# Mutating a nanobody against an eCIS core domain-containing protein

The target is a bacterial eCIS core domain-containing protein: MNGVRIIERSWLARVARRNLRVKRVAMVLGGTIHLSGATREEFLQSDAWVAHELAHLEQFRRYGIVRFVMLYLLESARHGYHHNRFEVAARQAERVASSAKER

The starting nanobody, numbered sequentially along its chain, is: EVQLLESGGGEVQPGGSLRLSCAASGFTVSTNYMHWYRQAPGKQREWVSTIYAGGYINYASSVKGRFTISRDNAKNTLYLQMSSLRAEDTAVYYCAKYEDDEYDENSFPYWGQGTLVTVKP

Folding the sequences together gives this model.
């Protein structure tokens, strides 16, 4: 995880965790992964989870914070969370990291 | 046309080190997600490591702390530095790039020919 900041017990992630009614959450803002309900070690042990959040880190780097948030919200408004192209890409990164057979 | 050529494989004793190289042509390594995979005899091809275009790096749990992915933009070359090698690391190693870094269902992987790494028991 070179150059990636990870914050445990993030209040920002805690708000998201409560609103989504889940036990554990990771969320990316800018160059930082915010955790609530999971420790740094628990997060880092899951190749698929790490790959998912790294995809979001790359998206923030590519577009910048403001533009990415705007694009993400527009995509969610048009296609919903599951079919949001940024979430599709993040789930595809999970598949790569899970040693899924390619072609 | 995209071409990938792996090299640097060979035989090594347990605990040894090797550096693999992947010479790329037809695209720029530093602006693409680049991947290492490996395939042991009789097993499915498995993911080893990724370097994202923006420089973020991820490793499979089985190699974390022992392997280091890197790239050299001037040589357009991807590397995998392997240390503390074990018998279970014996495999053919491949570098890969996908047509589209966002991996839609039409994204096609380009593979090299592979380089064999053998860790003698």
């Amino acid at each position: 995880m070179n150059g990636v900041r990870i914050i445990e017990r993030s209040w920002l992630a805690r708000v998201a965790r409560r609103n989504l009614r889940v036990k554990r959450v990771a969320m990316v803002l800018g160059g930082t992964i915010h955790l609530s309900g999971a420790t740094r070690e628990e997060f880092l042990q899951s190749d698929a989870w790490v790959a998912h959040e790294l995809a979001h880190l790359e998206q923030f780097r590519r577009y910048g914070i403001v533009r990415f948030v705007m694009l993400y919200l527009l995509e969610s408004a048009r296609h919903g969370y599951h079919h949001n192209r940024f979430e599709v890409a993040a789930r595809q990164a999970e598949r790569v990291a899970s040693s899924a057979k390619e072609r | 046309e995209v071409q990938l050529l792996e090299s640097g494989g060979g035989e090594v004793q347990p605990g040894g080190s090797l550096r693999l190289s992947c010479a790329a042509s037809g695209f720029t390594v530093s602006t693409n997600y680049m991947h290492w995979y490996r395939q042991a005899p009789g097993k499915q091809r498995e993911w080893v490591s990724t370097i994202y275009a923006g420089g973020y790096i991820n490793y499979a749990s089985s190699v974390k702390g022992r392997f280091t992915i890197s790239r050299d933009n001037a040589k357009n070359t991807l590397y995998l530095q392997m240390s503390s090698l074990r018998a279970e690391d014996t495999a053919v190693y491949y570098c890969a790039k996908y047509e589209d870094d966002e991996y839609d269902e039409n994204s096609f992987p380009y593979w090299g020919q592979g380089t064999l790494v053998t860790v003698k028991p």

All structures and binding changes here are computational predictions, not measurements.

## G54W and N58F

In the binder's CDR2, the G54 backbone hydrogen-bonds to target E58 and R61, while N58 rests against target L54. What happens when both become aromatic?

Predicted affinity falls sharply, and the variant has no reliable binding pose. Added bulk may crowd the target helix, but neither mutation can be blamed alone. The starting design remains the baseline.

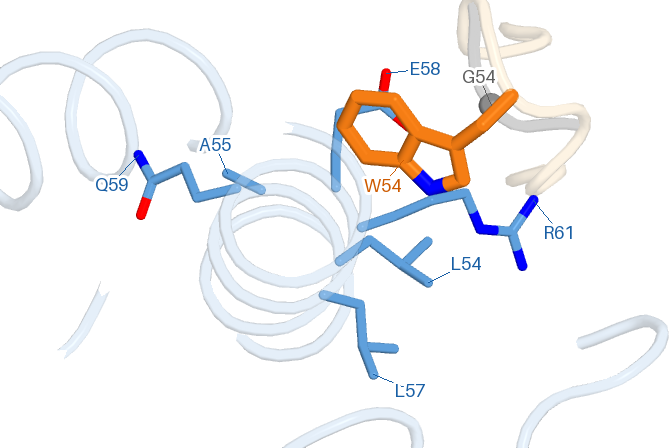
G54W is overlaid on the baseline pose, with the old residue gray, the new one orange, and target residues including E58 and R61 blue. Each close-up shows one of several predicted models, with close polar atoms joined by dashes; a bond that most other predictions lack is treated as absent in the text.

## Y56Q

Binder Y56, in CDR2, lies against target V4, L54, L57, E58 and R61. Can glutamine take its place?

The mutation is predicted to be strongly deleterious and is dropped. No convincing complex emerges, probably because glutamine cannot cover this partly hydrophobic patch as a broad ring does.

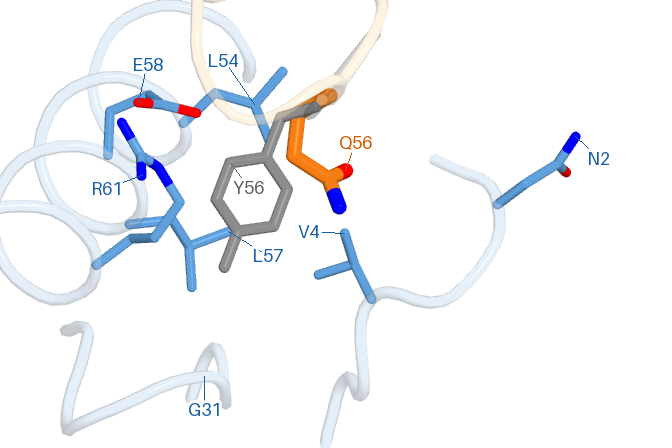
Y56Q is shown with target residues including V4, L54, L57 and R61.

## D100N

Binder D100, in CDR3, has no consistent contact with the target. Does removing its charge matter?

The mutation is predicted to be neutral, and the baseline keeps D100. Asparagine finds no lasting partner either, which likely explains the indifference.

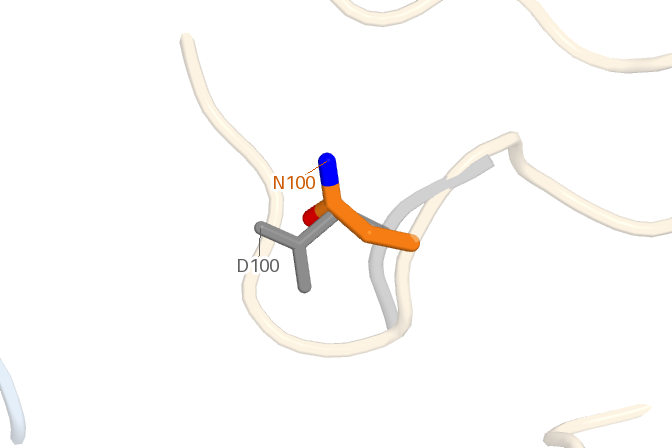
D100N is shown with no target residue near enough to draw.

## Y98R and D104T

In the binder's CDR3, Y98 grazes target V96 and D104 grazes target Q92. What comes of substituting arginine and threonine?

The modelled interaction gets much weaker, with no dependable pose, and the baseline stands. Such light contacts do not explain the loss. Either mutation might disturb the loop's shape or charge balance.

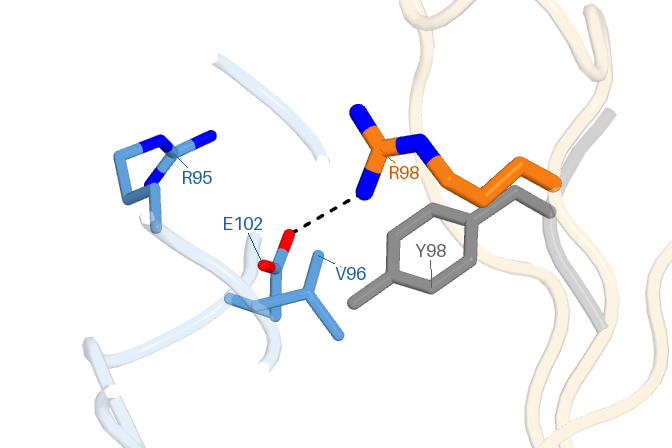
Y98R is shown near target R95, V96 and E102.

## G55W and Y98R

Binder G55, in CDR2, just reaches target R61, as binder Y98 does target V96. How does tryptophan at 55 fare alongside arginine at 98?

Predicted affinity decreases greatly, the pose is uncertain, and both mutations are discarded. Y98R is a suspect because it also appears in the previous variant, but it is never tested alone. Replacing glycine could also strain the CDR2 turn.

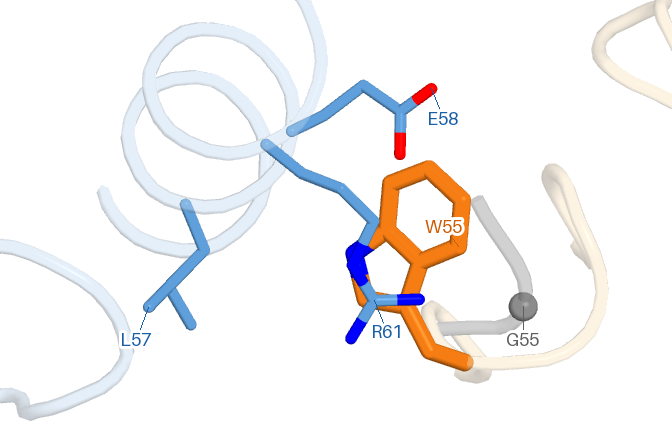
G55W is overlaid on the baseline pose beside target L57, E58 and R61.

## N58H and F108D

Binder N58 touches target L54, and binder F108, in CDR3, leans on target R103. What do histidine and aspartate do in their places?

Predicted affinity rises, and this variant becomes the baseline. H58 contacts target D47, V50, A51 and L54, whereas D108 has no stable partner. Hydrogen bonds from binder S61 to target D47 and from binder K64 to the target L44 backbone disappear. The imidazole's wider contact plausibly outweighs these losses, though the two mutations' effects cannot be separated.

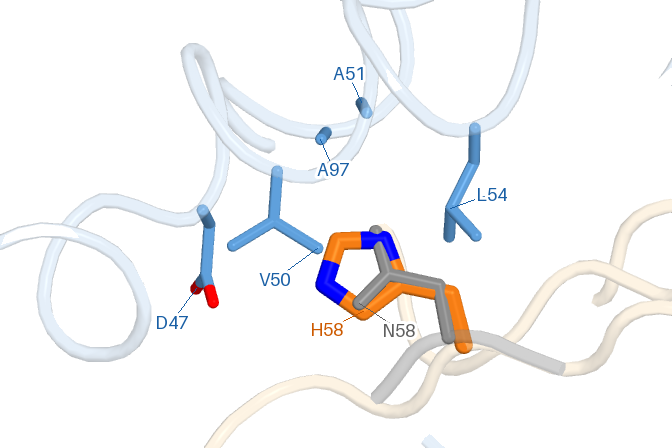
N58H is shown among target D47, V50, A51, L54 and A97.

## N106W

Binder N106, in CDR3, only brushes target R95. Does a large ring make a difference?

Predicted affinity is essentially unchanged, so N106 stays. Tryptophan does settle against R95, but contact with a flexible, probably exposed arginine may be worth little.

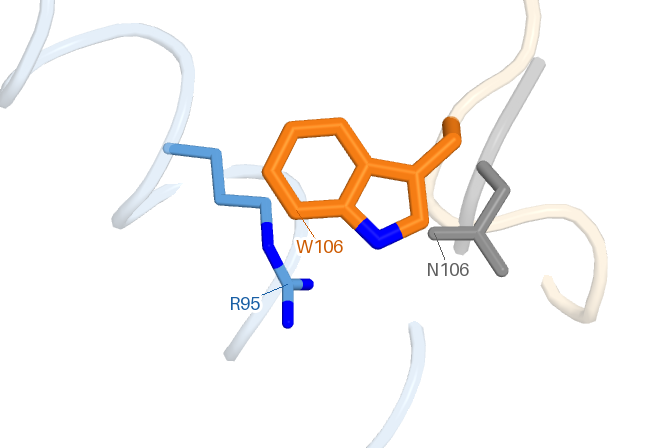
N106W is shown beside target R95.

## A53R

Binder A53, in CDR2, makes marginal contact with target E58. What does a positive charge do near that glutamate?

The mutation is predicted to be neutral and is not kept. The new arginine ends up near target R62, whose like charge may cancel any attraction to E58.

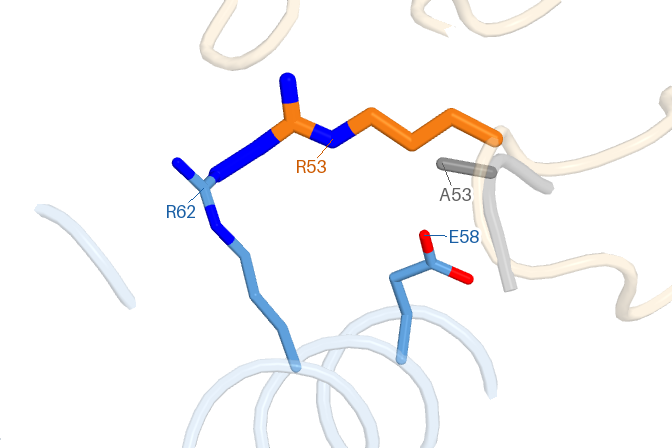
A53R is shown with target E58 and R62.

## Y56G

Binder Y56 still covers target V4, L54, L57, E58 and R61. What if its side chain is removed altogether?

Predicted affinity falls steeply, and the baseline keeps tyrosine. The variant cannot be placed reliably on the target. As with glutamine, losing the ring's packing is the likely cause.

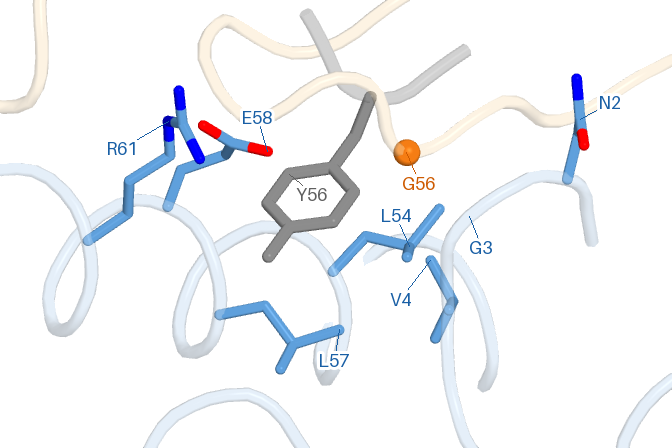
Y56G is shown with target residues including V4, L54, L57 and E58.

## Y52M and H58W

In CDR2, binder Y52 touches target L54 and E58 and hydrogen-bonds to the target A51 backbone. Binder H58 sits against target D47, V50, A51 and L54. How do methionine and tryptophan compare?

The pair is predicted to be strongly deleterious and is set aside. No trustworthy pose results. Tryptophan may be too large for this site, echoing the variant containing N58F, but losing the ring at 52 could also matter.

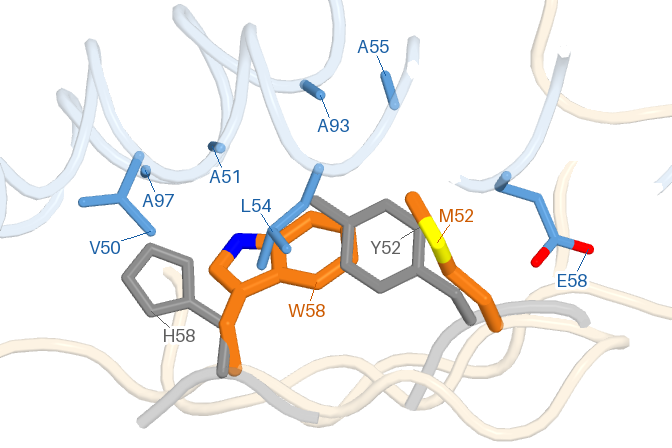
Y52M and H58W are shown with target residues including V50, A51, L54 and E58.

## Y56E

Binder Y56 contacts the positively charged target R61 as well as V4, L54, L57 and E58. Would glutamate suit this spot?

The modelled interaction gets far weaker, and Y56 is retained. There is no credible pose to support a salt bridge. Glutamate presumably sacrifices the same packing as glutamine and glycine, and may also repel target E58.

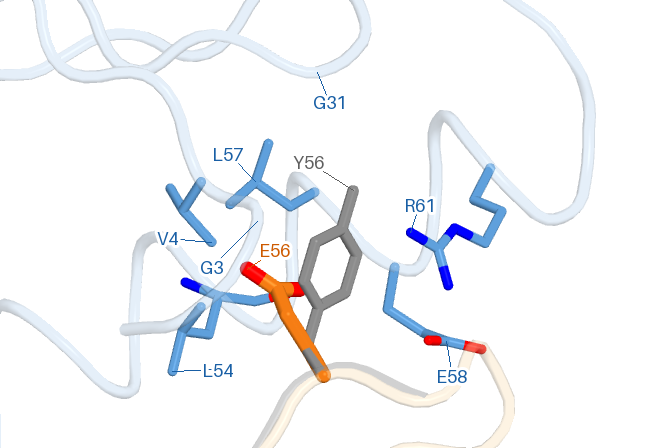
Y56E is overlaid on the baseline pose near target residues including L54, L57, E58 and R61.

## H58K

Binder H58 meets the acidic target D47 along with V50, A51 and L54. What is the effect of lysine here?

Predicted affinity decreases sharply, leaving no well-defined pose, so H58 stays. This single mutation shows that position 58 matters in its own right. Its largely nonpolar surroundings seem to suit a compact ring better than a long, charged chain.

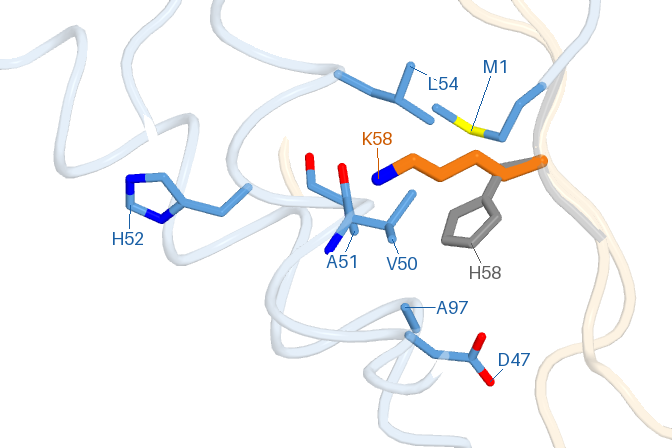
H58K is overlaid on the baseline pose among target residues including D47, V50, A51 and L54.

## G54Y

Binder G54 engages target E58 and R61 through backbone hydrogen bonds. What follows from giving it a tyrosine side chain?

The mutation is predicted to be beneficial and joins N58H and F108D in the baseline. Y54 keeps the backbone bond to target E58 and lies against E58, R61 and R62. Binder A53 gains a backbone bond to target E58, while the bonds from binder 54 to target R61 and from binder Y52 to target A51 drop out.

The ring probably helps by covering the aliphatic stems of these charged side chains. Position 54 therefore accepts an aromatic residue, and the earlier loss with G54W and N58F may reflect tryptophan's greater size or its companion mutation.

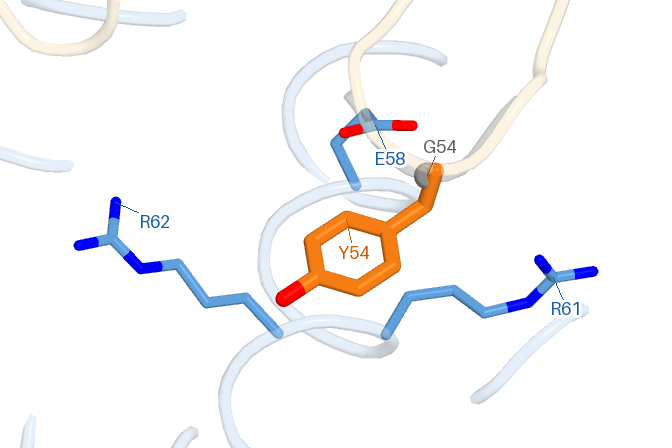
G54Y is shown with target E58, R61 and R62.

## S107P

Binder S107, in CDR3, lightly touches target Q92. How does the design respond to proline?

The modelled interaction gets stronger, and S107P enters the baseline. P107 rests on target Q92, which also gains a hydrogen bond to the binder D101 backbone. Binder E102 trades its salt bridge with target R62 for one with R85. Proline restricts the backbone and may hold CDR3 in a shape that fits this surface.

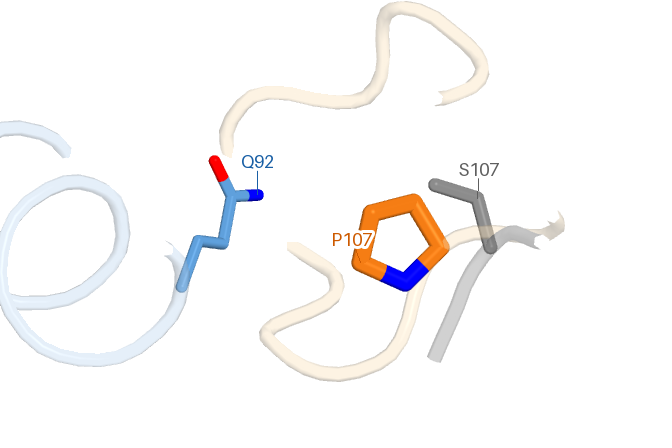
S107P is shown beside target Q92.

## Y33M

Binder Y33, in CDR1, sits against target E58. Can methionine substitute?

Predicted affinity stays about level, and the baseline keeps Y33. M33 makes no persistent target contact, and the backbones of binder D101 and D104 lose their hydrogen bonds to target Q92. These contacts appear dispensable, perhaps because CDR2 still holds target E58.

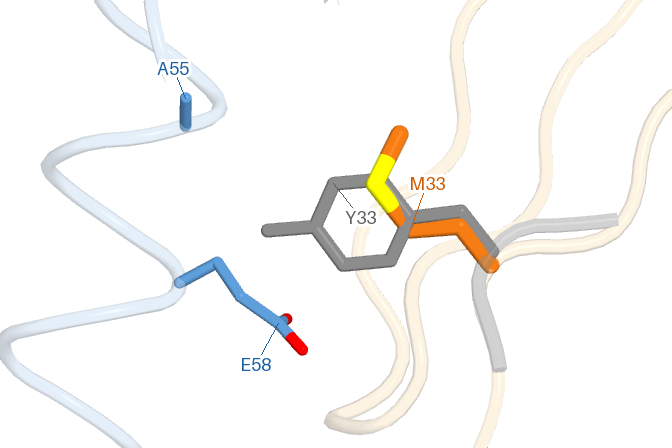
Y33M is shown near target A55 and E58.

## Y52F

In the current baseline, binder Y52 again hydrogen-bonds to the target A51 backbone while touching L54 and E58. How much does its hydroxyl matter?

Removing it is predicted to be neutral, and the baseline is unchanged. F52 loses the bond but contacts target L54, A55 and E58, suggesting that the ring does most of the work. Elsewhere, binder E105 gains contact with target V88 and Q92, while binder D101 and D104 lose their backbone bonds to Q92.

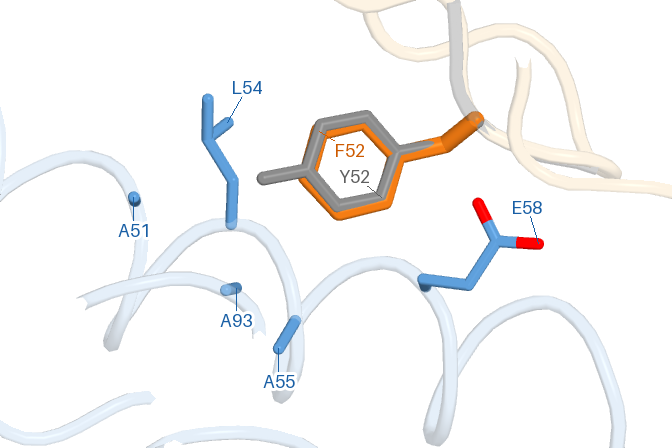
Y52F is shown with target A51, L54, A55, E58 and A93.

## G54Y, N58H, S107P and F108D together

The best design carries these four mutations, with a confidently modelled interface and much higher predicted affinity than the start: EVQLLESGGGEVQPGGSLRLSCAASGFTVSTNYMHWYRQAPGKQREWVSTIYAYGYIHYASSVKGRFTISRDNAKNTLYLQMSSLRAEDTAVYYCAKYEDDEYDENPDPYWGQGTLVTVKP

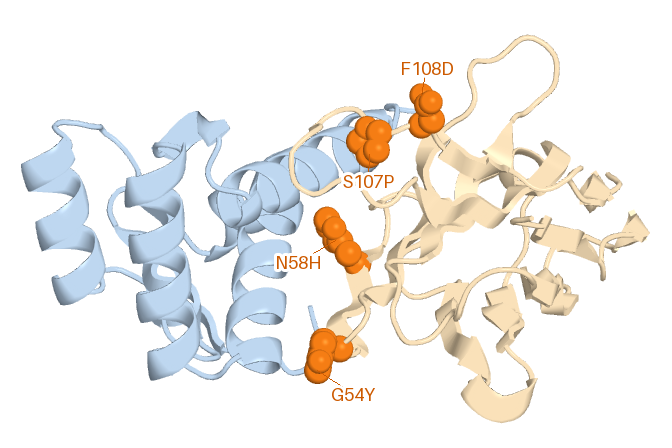
The whole complex is shown with the target pale blue, the binder pale orange and the mutated side chains as orange spheres.

The predictions favor a CDR2 that lays rings along the target helix from D47 to R62. Binder Y56 is the clearest anchor, covering target V4, L54 and L57. Tyrosine is preferred over glycine at binder 54, compact histidine suits 58, and either tyrosine or phenylalanine serves at 52.

In CDR3, they favor proline at 107, against target Q92. The final model also pairs binder E102 with target R85 and binder E105 with target R91 and R95. Binder Y103 hydrogen-bonds to target E75, and binder H35, W47 and Y98 gather around target V96, though none of these supporting residues is tested alone.

The predictions argue against glycine or flexible polar side chains at binder 56 and lysine at 58, even with an opposite charge nearby. Larger rings at 58, tryptophan at 54 or 55, Y52M, Y98R and D104T warrant caution, but appear only in paired mutations. An extra peripheral contact, such as tryptophan at binder 106, brings no predicted gain.